A binder for this site on an archaeal endonuclease had to satisfy two kinds of chemistry at once. Aromatic rings offered a surface to bury, but they lay among lysines, arginines and amides, which are costly to take out of water unless they find polar partners. All structures here were predicted, and every shift in binding was a computational estimate drawn from them, with nothing measured.

Target sequence: MEIQLYDLYKKLLSYFGKQNWWPAEDKFEVVVGAILTQNTAWRNVEKSIKKLKEENLLSLEGILDTEKWRLKNLIRSSGFYNQKADRLKNFVEYIDRNYKGDIDLFLNRQTEKVREELLSIKGIGFETADSILLYAGDHPIFVVDAYTKRLCKRLPLEGIDCDNYEEIRRKFERELKREIKNRTKLIEIYKEFHALIVKLAKTYCKKKPICEGCPLGKNCSFRIF

Starting 89-residue minibinder: QPQFDLSDLDDDDDIDALADSLQQLQDEQDQAFAGRSDPENQQQNDQLDDQFDRIEERLAQRDFDDDEKEDLLQLLNDYVSALYAAKQQ

The two are predicted to dock like this:
């Protein structure tokens, strides 16, 4: 019998507690963090964010006006820094050109329209776009990452392609919307569920999983002792 | 010239460690093309960036079977070979 996603959420929340993602001072810091964390441990992103703050460059105008070579040096600890500098520049140039540098004006629109524009920015894919929407914009959109895909394959979730980002996202959203009608509560659950899946993956559901003690127990077909 | 062994690329810590080691190669690329702004060098640098982008996209998957590890190894070896050829110019 396939586990219901809301029951899975409650089980993980009860076991691990609240994760309280995303640690940031404002929306723009969330955006920068989402771009920098691609293929990088969070501790390295924190170093880059600290350097940007020390130079007073952690702002849309700051990133827009800074030469690429300087930006690369400041974010070096995040790795892939040639690519990430371009992604940061592409984002801030898009907001400057189309929204007069006002990130709130950009984010405070219909979810589907904001998402389409984010995905049109070179270097911003599904996971990064949806992280910005959820954590910076408070849009009710579920974020799928590699850990979500791994979990979905191992349970398994039925009736979807567990390698397809959009099918996983829509299944999570559909099942959770069935249980939770309040928009604010739904957004909180999307944030917390995404974070709890990552916690599960880093604690138990690793590539070589540690199934002894895993809170999923008999709810998982992949479990190994 | 670095060599890669992906046989132990098993969890996220291994992937993160590999990503950290790639930072040094990107430093070498930037240094190799410093002051080489003519169109041919810029095109070569762009081609290296494209190769590095493919490596990044592959690492984002996080899970690798043996065939996928071999594909990643080929991408890494191709990048390193092209980088070191550029460094000798």
């Amino acid at each position: 019998m396939e586990i219901q996603l809301y029951d899975l959420y409650k089980k993980l929340l009860s076991y691990f507690g609240k994760q309280n993602w995303w640690p940031a001072e404002d929306k723009f810091e969330v955006v920068v963090g989402a771009i920098l964390t691609q293929n990088t441990a969070w501790r390295n992103v924190e170093k880059s964010i600290k350097k940007l703050k020390e130079e007073n460059l952690l702002s849309l105008e700051g990133i827009l006006d800074t030469e690429k070579w300087r930006l690369k040096n400041l974010i070096r600890s995040s790795g892939f820094y040639n690519q990430k500098a371009d992604r940061l520049k592409n984002f801030v140039e898009y907001i400057d050109r189309n929204y007069k540098g006002d990130i709130d004006l950009f984010l405070n629109r219909q979810t589907e329209k904001v998402r389409e524009e984010l995905l049109s920015i070179k270097g911003i894919g599904f996971e990064t776009a949806d992280s910005i929407l959820l954590y910076a914009g408070d849009h009710p959109i579920f974020v799928v990452d590699a850990y979500t895909k791994r979990l979905c394959k191992r349970l398994p979730l039925e009736g979807i392609d567990c390698d397809n980002y959009e099918e996983i996202r829509r299944k999570f959203e559909r099942e959770l919307k069935r249980e939770i009608k309040n928009r604010t509560k739904l957004i909180e659950i999307y944030k917390e569920f995404h974070a709890l899946i990552v916690k599960l993956a880093k604690t138990y559901c690793k590539k070589k999983p540690i199934c002894e003690g895993c809170p999923l127990g008999k709810n998982c077909s992949f479990r190994i002792f | 010239q670095p060599q890669f062994d992906l046989s132990d690329l098993d969890d996220d810590d291994d992937i993160d460690a590999l990503a950290d080691s790639l930072q040094q190669l990107q430093d070498e690329q930037d240094q190799a093309f410093a002051g080489r702004s003519d169109p041919e060098n810029q095109q070569q640098n762009d081609q290296l960036d494209d190769q590095f982008d493919r490596i990044e996209e592959r690492l984002a998957q996080r899970d690798f079977d043996d065939d996928e590890k071999e594909d990643l190894l080929q991408l890494l070896n191709d990048y390193v070979s092209a980088l070191y050829a550029a460094k000798q110019q």

Each step changed the binder and was compared with the incumbent, the best design up to that point.

Step 1 was Ala60Leu in helix 3, where the alanine's backbone had hydrogen-bonded to target Asn39. The variant was predicted to bind much worse and could not be placed reliably on the target. Leucine may have been too bulky for so close an approach.

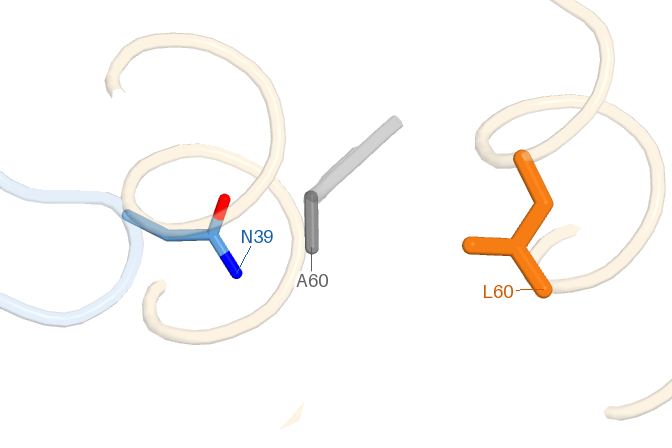
Ala60Leu beside target Asn39, with the old side chain gray, the new one orange and the target blue. Here and below, any dashes link polar atoms that lie close in one sampled model; the description keeps to bonds found in a majority of the models.

Step 2, Asp53Leu, replaced a helix 3 residue that hydrogen-bonded to and rested against target Gln83. This was expected to reduce affinity. No dependable binding arrangement emerged, perhaps because a hydrocarbon side chain left a polar patch without a partner.

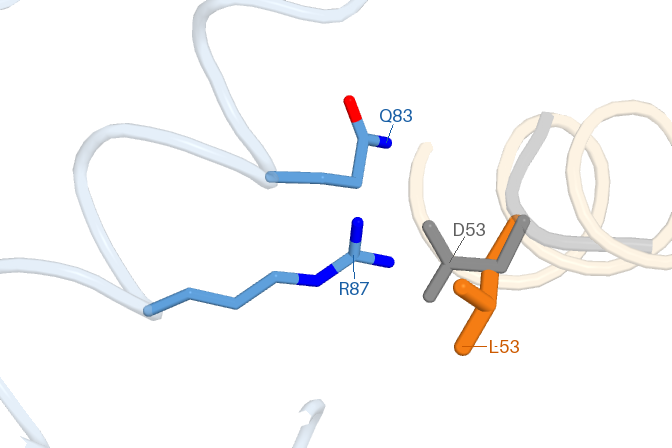
Asp53Leu with target Gln83 and Arg87.

Step 3 combined Phe52Asp + Glu56Lys + Arg62Leu. In helix 3, Phe52 and Glu56 had both touched target Phe80, and Glu56 also engaged target Asn39 and Arg87; the loop residue Arg62 lay against target Ala146. Predicted binding worsened, and the binder's placement became uncertain. A charge beside the aromatic ring or a lysine facing an arginine could have been responsible, but the changes were not separated.

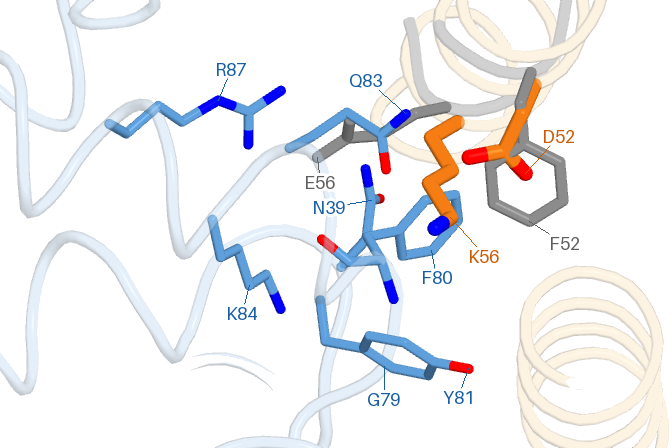
Glu56Lys and Phe52Asp near target Asn39, Phe80 and Arg87.

Step 4 made Gln26Glu in helix 2. The glutamine had lain across target Phe80, Tyr81 and Asn82, hydrogen-bonding to the Tyr81 backbone and to target Gln83. The change was expected to enhance affinity and joined the incumbent. Glu26 bonded to the backbones of all three loop residues, and binder Asp30 gained a bond to target Tyr81. A carboxylate accepts hydrogen bonds through both oxygens, which probably suited this run of backbone NH groups.

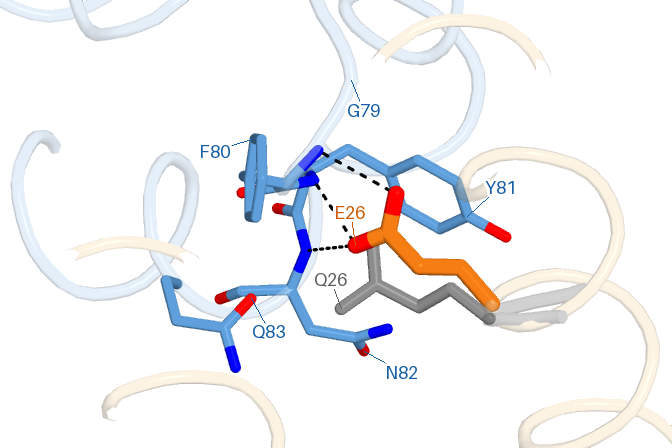
Gln26Glu with target Phe80, Tyr81 and Asn82.

Step 5, Glu56Gly, removed a side chain that formed a salt bridge with target Arg87 and pressed against target Asn39 and Phe80. The design was predicted to bind much better and became the incumbent. Only the backbone hydrogen bond to Asn39 remained. Relief of crowding apparently outweighed both the lost ion pair and glycine's usual cost in a helix.

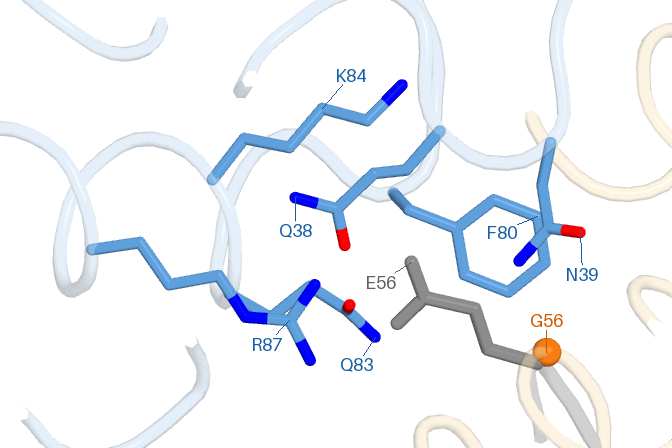
Glu56Gly among target Asn39, Phe80 and Arg87.

In step 6, Phe64Ala shortened a loop residue that only grazed target Lys207. Predicted affinity fell sharply. Alanine grazed the same lysine, while binder Asp10 lost its salt bridge to target Lys208 and other contacts formed. These shifts did not readily explain the drop; the ring may have supported the binder's own structure.

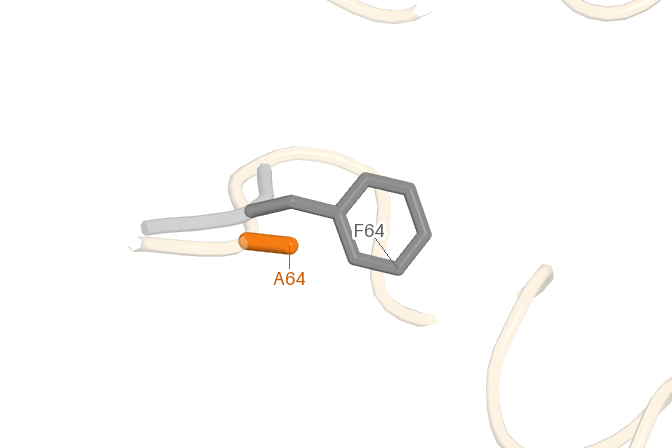
Phe64Ala, with no target residue near enough to be drawn.

Step 7 was Ala19Ile + Asp20Glu + Phe64Leu. In helix 2, Ala19 had brushed target Asn39 and Phe80, and Asp20 had paired with target Arg43 and Asn44; Phe64 just reached target Lys207. Predicted binding was about the same, so the incumbent stayed. Ile19 settled against Asn39, Glu20 kept only the Arg43 salt bridge, and Leu64 remained peripheral. Gains and losses may have cancelled.

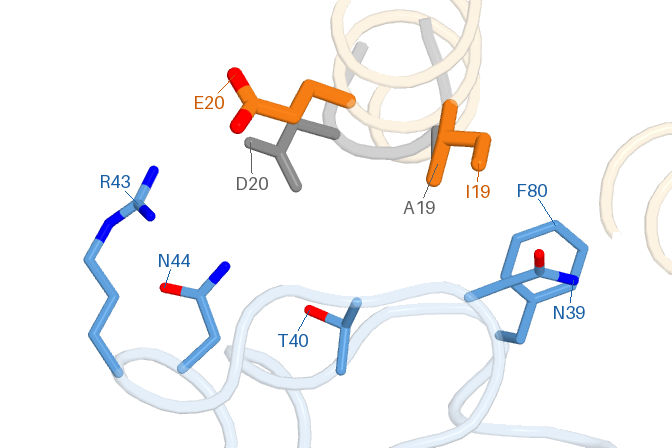
Asp20Glu and Ala19Ile with target Asn39, Arg43, Asn44 and Phe80.

Step 8 tried Ala19Ile + Phe52Leu + Leu75Gln. Ala19 had lightly touched target Asn39 and Phe80, Phe52 had leaned on Phe80, and Leu75 in helix 4 had no lasting target contact. The combination was predicted to bind better, and all three changes were carried forward. Ile19 and Leu52 both met Phe80, while Gln75 stayed off the interface. Binder Asp11 and Asp12 picked up contacts with target Lys208 and Lys207, respectively, although some polar bonds elsewhere disappeared. A snugger aliphatic surround for the ring was a plausible cause, but no single change could take the credit.

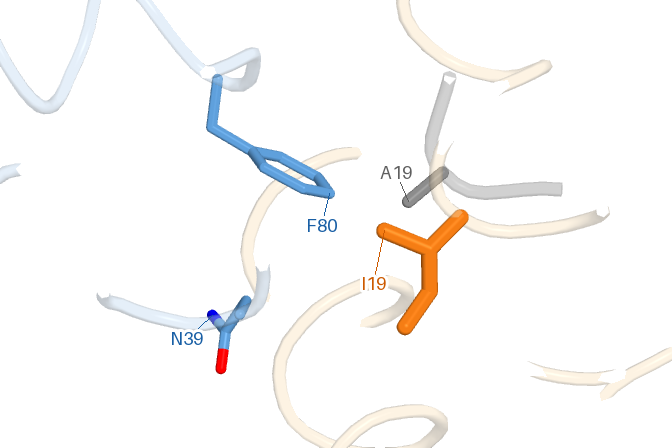
Ala19Ile beside target Asn39 and Phe80.

Step 9 introduced Asp10Tyr + Asp12Asn + Gly56Trp. Asp10 in helix 1 had touched target Lys208, Asp12 in helix 2 had bonded to target Arg150 and the Lys207 backbone, and Gly56 had skimmed target Asn39 and Phe80. The set was expected to reduce affinity greatly, and it yielded no trustworthy complex. Removing acids from a basic patch and forcing tryptophan into a tight space were both possible causes.

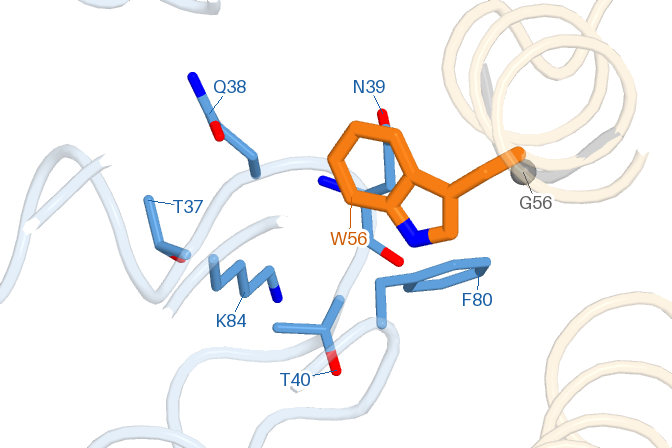
Gly56Trp with target Gln38, Asn39 and Phe80.

Step 10 was Gln23His + Glu40Ala + Leu76Val. Gln23 in helix 2 had made glancing contact with target Arg76, Ser77, Gly79 and Tyr81; the other two, in helices 3 and 4, had no consistent target partner. Predicted affinity held level, and the changes were not kept. His23 bonded to the target Asn39 backbone and touched target Thr40, Gly79 and Phe80, but binder Ile19 lost Phe80, suggesting an even trade.

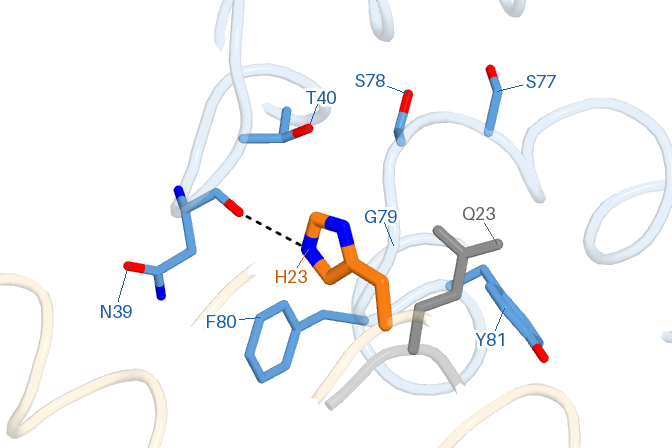
Gln23His near target Asn39, Thr40, Gly79 and Phe80.

Step 11, Ile15Tyr, altered a helix 2 residue that lay against target Lys207. The variant was predicted to bind far worse. Tyrosine found no stable contact, and binder Asp12 lost its bonds to target Arg150 and Lys207, meeting target Tyr147 instead. The larger ring probably unsettled this end of the interface.

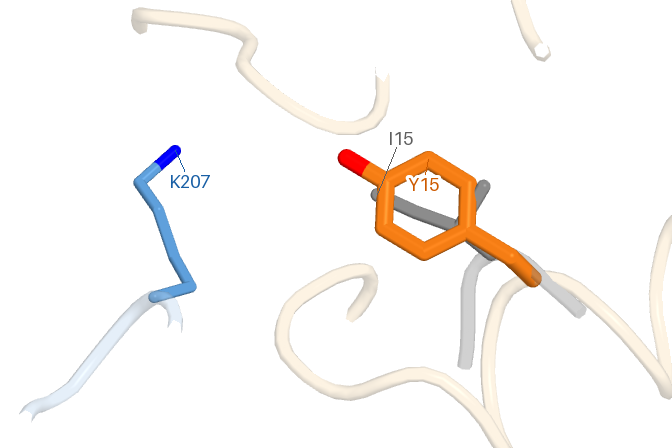
Ile15Tyr with target Lys207.

Step 12 applied Ala60Leu to the newer incumbent, in which the alanine sat against target Asn39. It was expected to reduce affinity steeply. Leucine only brushed target Asn39 and Ala146, while binder Asp12, Ile19 and Asp20 each lost a contact, as though the added bulk had wedged the proteins apart.

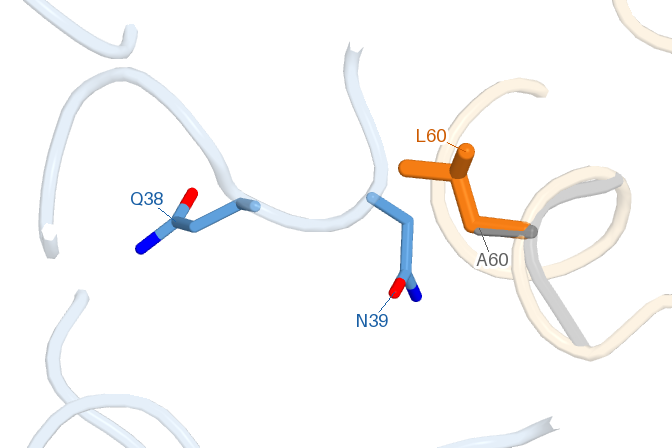
Ala60Leu beside target Gln38 and Asn39.

Step 13 tested Phe64Leu alone, with the ring by then resting on target Lys207. Predicted binding was essentially unchanged, and phenylalanine was retained. Leucine touched the lysine more lightly, and contacts shuffled among the binder's nearby aspartates. Taken with step 6, this suggested that hydrophobic bulk mattered here more than aromaticity.

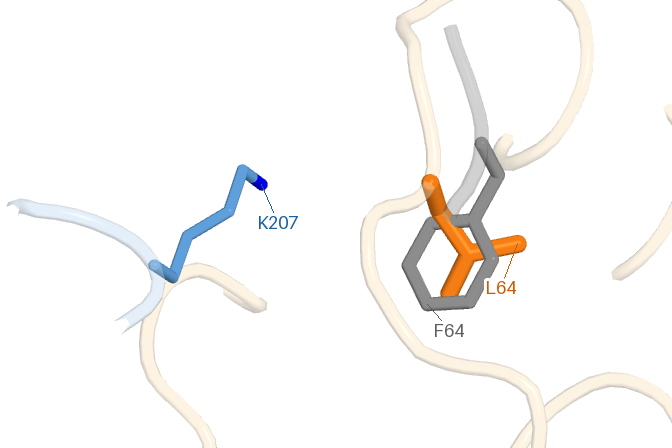
Phe64Leu with target Lys207.

Step 14 combined Leu22Gln + Asp49Glu + Asp53Asn. Leu22 in helix 2 had touched target Phe80; in helix 3, Asp49 had bonded to target Asn82 and Gln83, and Asp53 had formed a salt bridge with target Arg87. The variant was predicted to bind worse. Gln22 still met Phe80 but binder Ile19 did not, Glu49 lost the Asn82 hydrogen bond, and Asn53 exchanged the salt bridge for hydrogen bonds to Gln83 and Arg87. A need for charge at position 53 would fit step 2, though any of the three changes could have contributed.

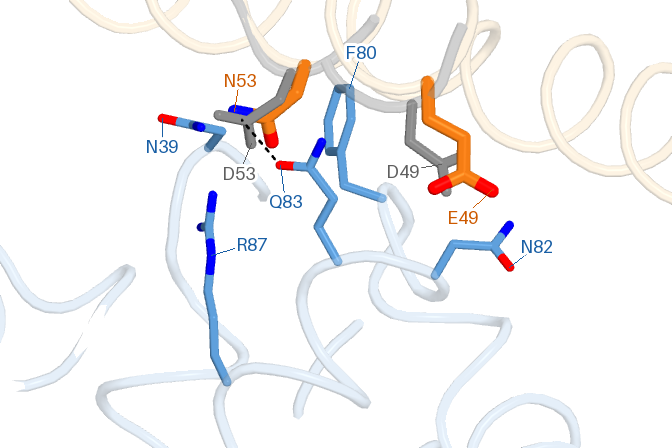
Asp53Asn and Asp49Glu with target Asn82, Gln83 and Arg87.

Step 15, Asp49Asn, neutralized the residue bonded to target Asn82 and Gln83. It was expected to leave affinity much as it was and was not adopted. Asparagine lost the Asn82 hydrogen bond but still touched both residues and kept its backbone bond to Gln83, so the charge seemed dispensable.

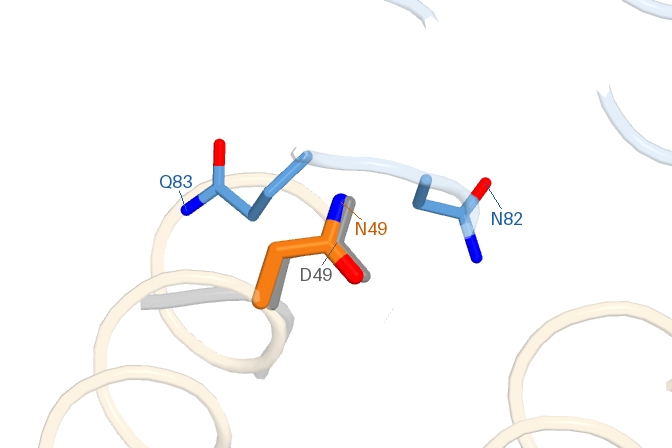
Asp49Asn beside target Asn82 and Gln83.

In step 16, Ile19His replaced a side chain nestled against target Phe80. Predicted binding became much worse. Histidine still touched the ring and added a bond to the target Asn39 backbone, while binder Asp12 lost hold of target Lys207. The new bond probably failed to repay the burial of a polar group.

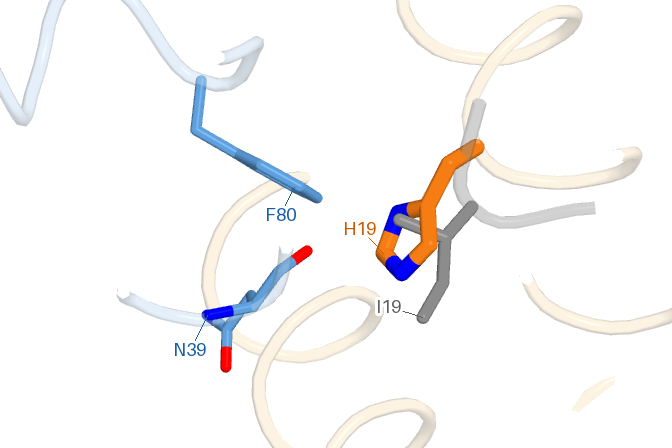
Ile19His with target Asn39 and Phe80.

Step 17 was Asp12Glu + Glu26Gln + Gly56Glu. Asp12 had linked target Arg150 and Lys207, Glu26 had held the target backbone from Phe80 to Asn82, and Gly56 had lain just within reach of target Asn39 and Phe80. The changes were expected to reduce affinity severely, and no reliable placement was found. Undoing the gains of steps 4 and 5 was the likely reason, leaving the effect of Asp12Glu unknown.

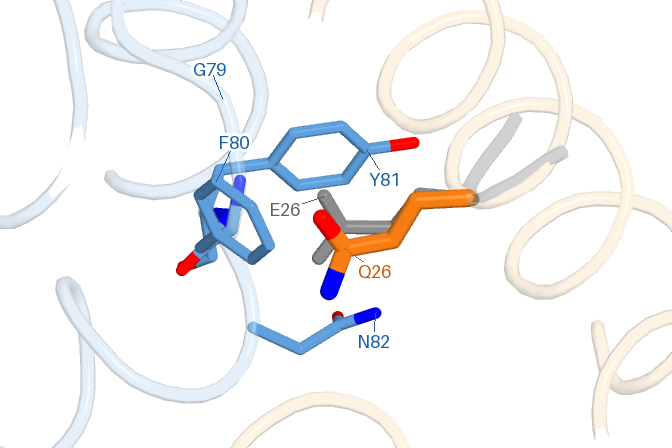
Glu26Gln with target Phe80, Tyr81 and Asn82.

The best design overall was the incumbent from step 8, carrying Ala19Ile + Gln26Glu + Phe52Leu + Glu56Gly + Leu75Gln. It was predicted to bind far better than the start, and its interface was modelled with confidence.

Final sequence: QPQFDLSDLDDDDDIDALIDSLQQLEDEQDQAFAGRSDPENQQQNDQLDDQLDRIGERLAQRDFDDDEKEDLLQQLNDYVSALYAAKQQ

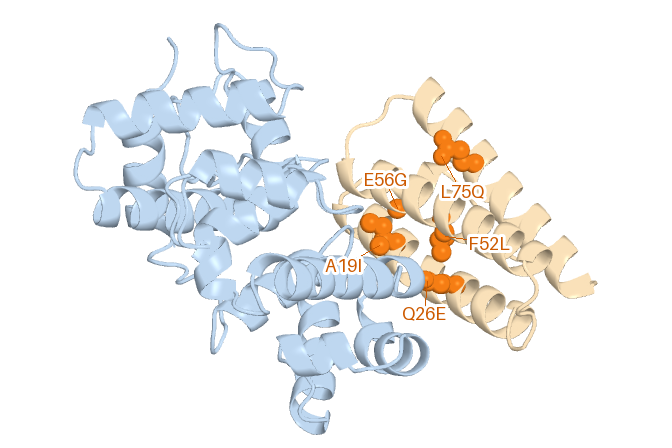
The final complex, with the target pale blue, the binder pale orange and side chains that differ from the start as orange spheres.

The predictions favored a hydrophobic cluster of binder Ile19, Leu22 and Leu52 around target Phe80, with glutamate at binder position 26 accepting hydrogen bonds from that loop's backbone. Around this center, binder Asp12, Asp20, Asp27, Asp30, Asp53 and Asp63 paired with target Arg150, Arg43, Arg76, Lys72, Arg87 and Lys153, respectively, although most of these pairs were never tested alone. Facing target Asn39, the preference was for very small binder residues, glycine at 56 and alanine at 60. Near target Lys207 it was for isoleucine at 15 and phenylalanine or leucine at 64, while position 49 accepted either aspartate or asparagine. The choices to avoid, by these predictions, were bulk at 56 or 60, tyrosine at 15, histidine at 19, leucine at 53 and alanine at 64.